Interviewer: The target is the transcription elongation factor GreA/GreB C-terminal domain-containing protein from the Parcubacteria group.

Target sequence: MNQERKKVLLNRLGKYLVQSRENADRSQKTLQYYAEQALSSWSIAGERKHAETELKLTQGLLEKAQMIRREVTASSEASLVRVFPPCFVVIELEGNKKKENRFYFLEVGSQIPGLKMISPSSPLGQAILNKRVGEHFSCEVETATISGTIKKIE

Starting minibinder: MTEEEKEKLKELLEENIDDIYLVFKDNGYKVDEVSVAGDYLKLKVSYNGKVLTREIPAEDFKNVLGSQVVIALLNEVDDYKPILDLKKDDDE

Predicted complex (target, then binder):
Amino acid sequence: MNQERKKVLLNRLGKYLVQSRENADRSQKTLQYYAEQALSSWSIAGERKHAETELKLTQGLLEKAQMIRREVTASSEASLVRVFPPCFVVIELEGNKKKENRFYFLEVGSQIPGLKMISPSSPLGQAILNKRVGEHFSCEVETATISGTIKKIE
Amino acid sequence: MTEEEKEKLKELLEENIDDIYLVFKDNGYKVDEVSVAGDYLKLKVSYNGKVLTREIPAEDFKNVLGSQVVIALLNEVDDYKPILDLKKDDDE
């Protein structure tokens, strides 16, 4: 991944990791609270179940963010000829050549606010994997076809 | 997948339906439909004014237990989020 793109991504990941740890800590405390209440309240079962779901989600998001940081930290800064994770990709859609779509292409996919990420496991990721700058890609989703061209790989 | 296994999946969805709606909302989705229809789980969501409909083989969920169904369903739509976020001429 290009050095400047790597710096920007690692800075945003660092901020998100702080928030993710706080979210997981709060979820853990909430579950502990309802687990301690279970012996004294017959109506707490729904709240405990929701707290268990929330804990699994916040822990999963934290683990994914840590995996992404490791992937990006370990990445080569050498130029890429083909789309291959980790990198930064710009595509131009056939229906809109005036707007660029920019995202990080990463082995681990996650939903991080303010960061556009795709993985090779996703339909769009499969369509652009190993493509060169200037190559056409096509991806079908339900009844729609998404097509375009690789503009840039950083 | 047996009719008994499909009925268990229906029950699992009902038991977790409130968490499905809440978790999906927290991830930017509106759940328009989640149900078992024949051999498929139908999941219809709205995201950024766009609709995604998944028909997932019910067999893919036969070993899913408890609140795991909420996470499994979320994973079935998250892979499509990058496509739904693409900027087109008819998008904002």

Designer: Every structure and effect we discuss comes from computer prediction rather than measurement.

Interviewer: The first step is E15R, in the binder's first helix. True or false: it no longer binds as well as the starting design, our reference.

Designer: False; it is predicted to bind about as well. Binder E15 hydrogen-bonds to target K49 through its backbone, and arginine keeps that bond, which may be why reversing the charge matters so little. Binder L22 also comes to rest against target H50. The reference stays.

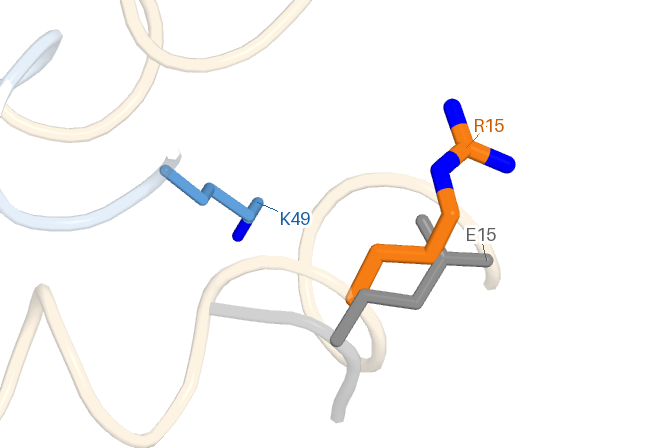
E15R beside target K49, with the old side chain gray, the new one orange and target residues blue. Only one of the repeated predictions is pictured each time, with dashes for its possible hydrogen bonds; only those that persist from model to model count as bonds in the text.

Interviewer: Is binding lower or higher after R54Q, in the binder's third strand?

Designer: Far lower in the prediction, so we keep arginine. Binder R54 only grazes target E142, yet with glutamine the binder cannot be placed on the target with confidence. Such a light contact hardly explains the loss. The positive charge may attract E142, or the arginine may support the binder's own fold.

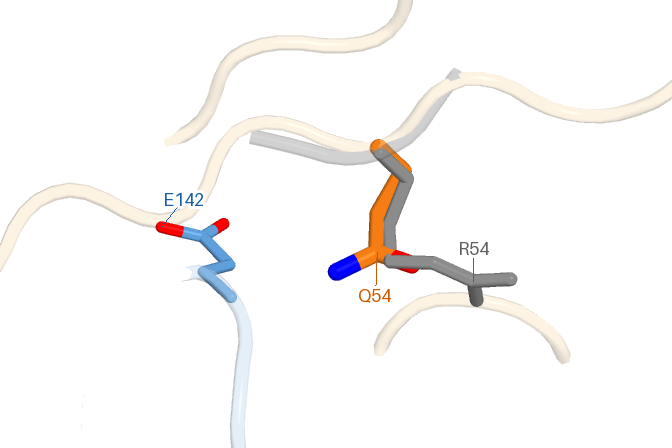
R54Q near target E142, with the variant overlaid on the earlier design's pose.

Interviewer: Is D78N, in the binder's third helix, deleterious to binding?

Designer: No, it is predicted to be advantageous, and it becomes the reference. The aspartate only brushes target Q111, whereas the asparagine packs against it, while binder K81 gives up its contact with that residue. The side chain stays about the same size, so a neutral amide may simply suit the neighboring glutamine better than a charged carboxylate does.

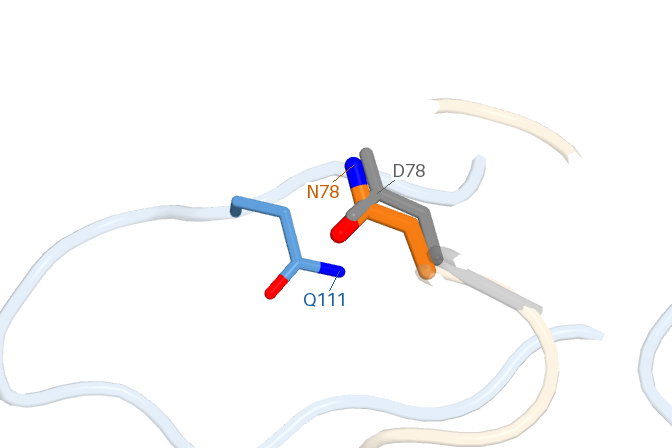
D78N next to target Q111.

Interviewer: Does V51T, in the binder's third strand, improve binding?

Designer: No, it comes out roughly neutral in the model, and the reference is unchanged. Neither valine nor threonine makes a lasting contact with the target here. Both branch close to the backbone and suit a strand, so the swap probably disturbs little.

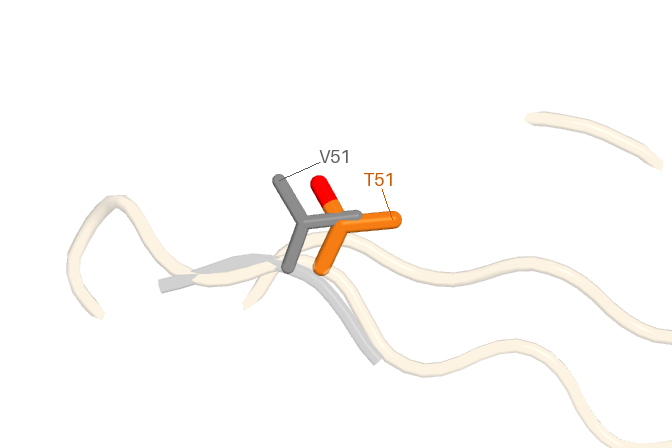
V51T, with no target residue near enough to show.

Interviewer: Is R54P, in that same strand, worth synthesizing if I want tighter binding?

Designer: No, it is expected to bind far worse, and we leave it behind. The faint contact between binder R54 and target E142 again gives way to an uncertain placement of the whole binder. Proline could distort the strand, where neighboring binder T53 makes a backbone hydrogen bond to E142. But glutamine also fares badly, so losing the arginine itself is the likelier common cause.

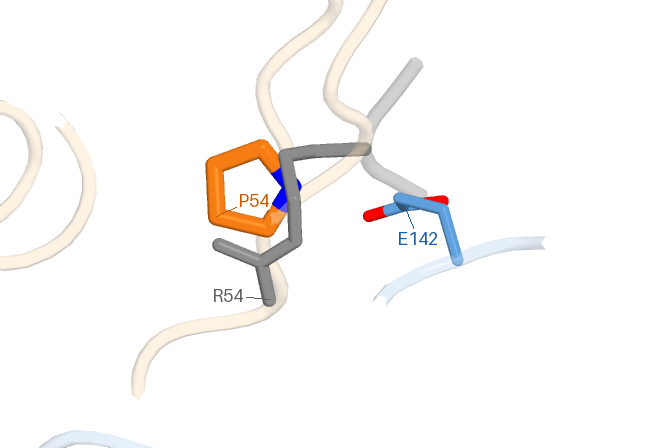
R54P near target E142.

Interviewer: Label V70A, in the binder's third helix, as gain, loss or neutral.

Designer: A large predicted loss, so valine stays. Binder V70 packs against T53 on a target helix, and with alanine no reliable arrangement of the complex emerges. Removing the valine's methyl groups plausibly leaves a gap against the threonine, though it might also loosen the binder's own packing.

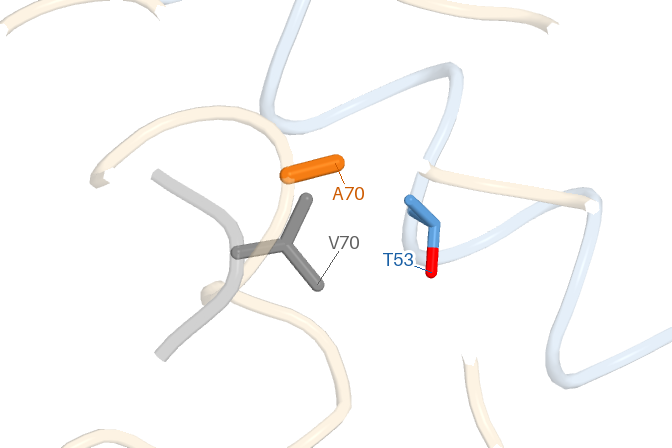
V70A facing target T53.

Interviewer: True or false: with L22R, in its first helix, the binder no longer binds as well as the reference.

Designer: False; it is now predicted to bind better, and this is the new reference. The leucine lies against target H50, while the arginine only skims it, and binder E15 loses its backbone bond to target K49. Those changes don't account for a gain. Target E54 is close by, however, and binder D26 sits near it with the same negative charge, so an added positive charge may make that area more favorable.

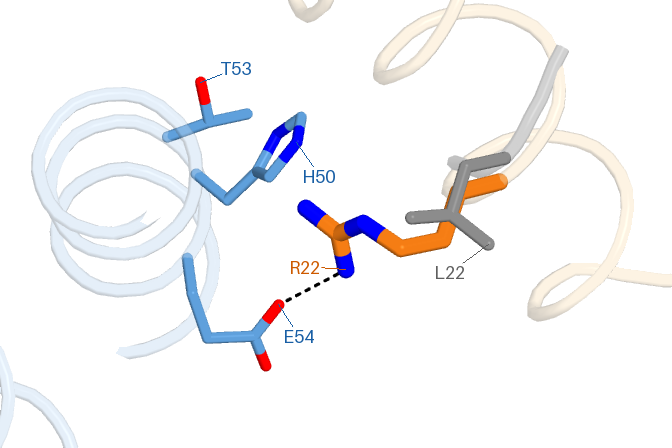
L22R among target H50, T53 and E54.

Interviewer: Is binding lower or higher with D19E in the binder's first helix and D79Q in its third, made together?

Designer: Neither; the computed binding is essentially the same, and we take neither forward. Binder D19 packs against and hydrogen-bonds to target H50 and T53. The longer glutamate keeps H50 but trades T53 for packing against target K49. At binder position 79, packing against target S122 becomes a light touch along S121, S122 and P123.

Elsewhere, binder E15 regains its backbone bond to target K49, while binder S67 and V70 stop packing against target T53. Gains and losses may cancel, but we can't separate the two mutations.

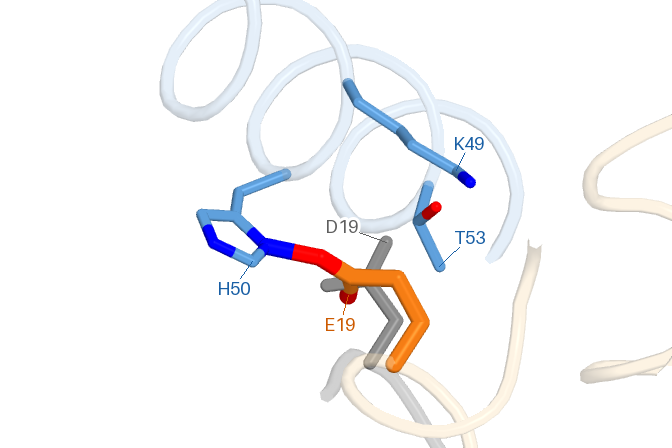
D19E with target K49, H50 and T53.

Interviewer: Is R22Q, back in the binder's first helix, deleterious?

Designer: Yes, it is predicted to be deleterious, so arginine remains. Its light contact with target H50 disappears, the glutamine finds no consistent partner, and binder S67 no longer packs against target T53. Both leucine and glutamine are uncharged and both trail arginine, which supports the idea that positive charge helps near target E54.

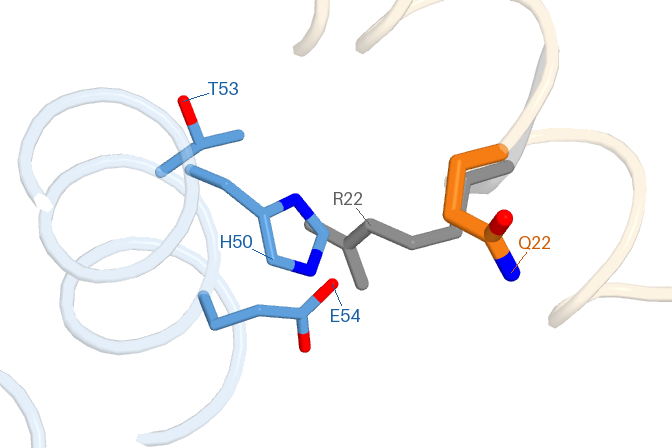
R22Q near target H50, T53 and E54.

Interviewer: Does D79E, in the binder's third helix, improve binding?

Designer: Yes, according to the prediction, and it becomes the reference. The aspartate just packs against target S122. The glutamate keeps that contact and adds hydrogen bonds to target S121 and the backbone of S122. The extra methylene probably brings the carboxylate within reach of those donors. Glutamine has similar length but makes only light contact, hinting that charge matters too, although we see it only alongside D19E.

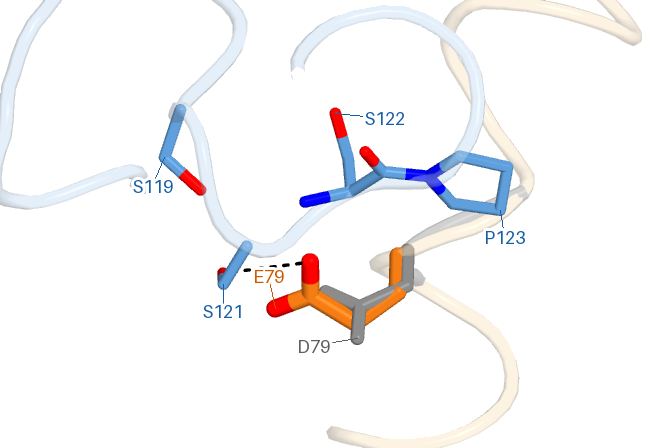
D79E beside target S119, S121, S122 and P123.

Interviewer: Is a variant with both K87I and D89Q, in the binder's tail, worth synthesizing for tighter binding?

Designer: Yes, likely worth it: predicted binding improves, and both mutations join the reference. Binder K87 packs against target K99 and N101 and makes a backbone hydrogen bond to N101, but it also sits near the positive target K116. The isoleucine instead settles against target A144 and I146. Binder D89 packs against and hydrogen-bonds to target N96, while the glutamine has no lasting contact.

Binder I83 also picks up target C139, and binder E79 exchanges its bond to the target S122 backbone for one to S119. Replacing charge repulsion with nonpolar packing is a plausible explanation, but the gain belongs to the pair.

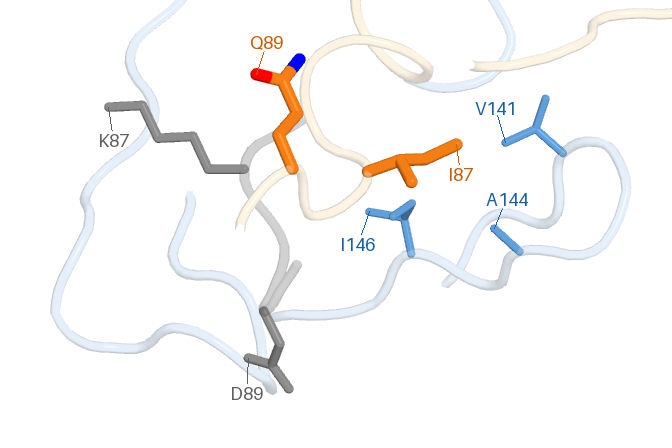
K87I and D89Q with target V141, A144 and I146, the old binder superimposed on the new pose.

Interviewer: Label I71L together with E79Y, both in the binder's third helix, as gain, loss or neutral.

Designer: A large loss in modelled binding, so the reference stands. Binder I71 packs against target K56 and L57, while leucine keeps only L57. Binder E79 hydrogen-bonds to target S119 and S121 and packs against S122, but tyrosine merely grazes those serines.

Further along, binder I83 loses target C139, and both binder I83 and L86 lose target I146. Altered branching at 71 or a bulky ring at 79 could shift the helix, and either mutation or both may be responsible.

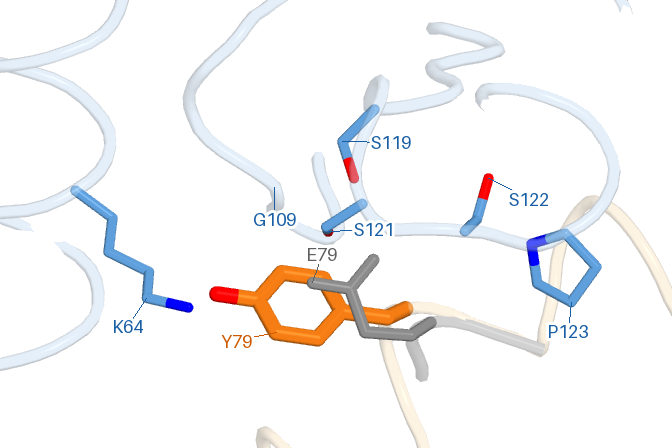
E79Y with target K64, G109, S119, S121, S122 and P123.

Interviewer: True or false: with N16Y in its first helix and L86F in its third, the binder no longer binds as well as the reference.

Designer: True, it is predicted to bind much less well, and neither is kept. Binder N16 hydrogen-bonds to target K49, whereas tyrosine only packs against it. Phenylalanine at 86 touches the same target residues as leucine: L93, N101, F103, L124 and I146.

Nearby, though, binder Y80 loses target V141, and binder I83 loses target C139 and I146. Backbone hydrogen bonds appear from binder E15 to target K49 and from binder N78 to target Q111, but apparently don't compensate. The larger ring may lift its neighbors off the surface, though the lost N16 bond could matter as well.

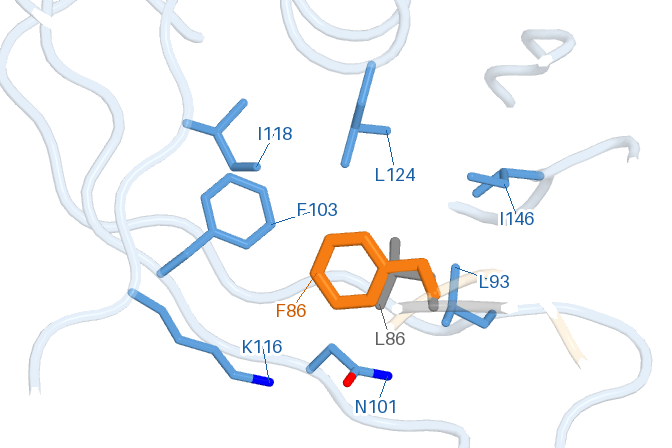
L86F among target L93, N101, F103, K116, I118, L124 and I146.

Interviewer: Is binding lower or higher after E14K, in the binder's first helix?

Designer: Neither; it is predicted to be essentially the same, and we keep the reference. Neither side chain engages the target consistently, so the reversed charge probably has little to act on.

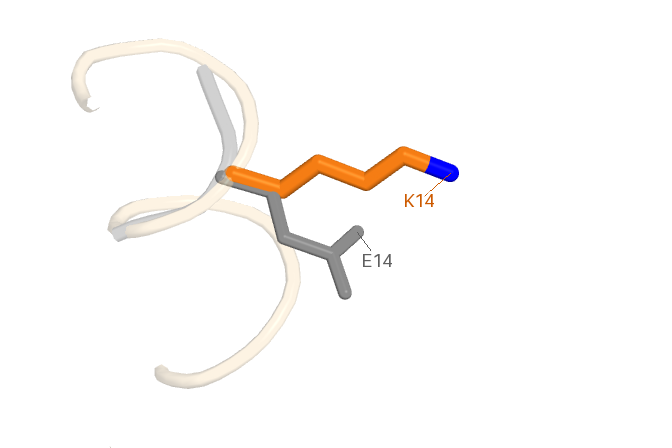
E14K, with no target residue within drawing range.

Interviewer: Is I87M, in the binder's tail, deleterious?

Designer: No, it is computed to be neutral, and isoleucine stays. Isoleucine packs against target A144 and I146, while methionine keeps I146 and exchanges A144 for V141. This nonpolar surface seems to accept either shape.

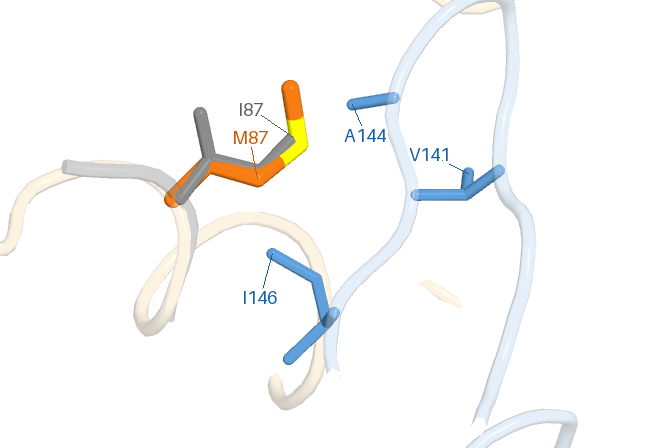
I87M against target V141, A144 and I146.

Interviewer: Which design is best overall?

Designer: The one carrying L22R, D78N, D79E, K87I and D89Q. Its predicted binding is far better than the starting design's, and its interface is modelled with confidence.

Final sequence: MTEEEKEKLKELLEENIDDIYRVFKDNGYKVDEVSVAGDYLKLKVSYNGKVLTREIPAEDFKNVLGSQVVIALLNEVNEYKPILDLIKQDDE

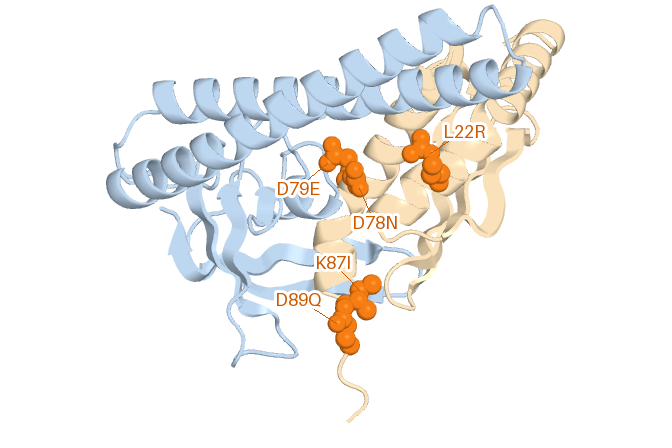
The final complex, with the target pale blue, the binder pale orange and side chains that differ from the start as orange spheres.

Interviewer: What does this target want from a binder?

Designer: Along the target's helical face, the predictions favor nonpolar packing beside well-placed polar groups. Binder V70 covers target T53, and binder V23 and I71 meet target L57. Binder N16 hydrogen-bonds to target K49, and binder D19 to target H50 and T53. Position 22 prefers arginine, which forms a salt bridge with target E54 in the final model.

On the other side, they favor nonpolar side chains at binder Y80, P82, I83, L86 and I87, covering a target patch that includes L93, F103, I118, L124, V141 and I146. Methionine serves equally at 87. At the patch's edge, they favor asparagine at 78 against target Q111, and glutamate at 79 reaching target S119 and S121.

They argue against shrinking binder V70, putting glutamine at 22, or replacing binder R54, despite its minimal contact. Be wary of new aromatic rings at 16, 79 and 86, though each appears only with a second mutation. The substitutions at binder positions 14, 15 and 51 make little predicted difference.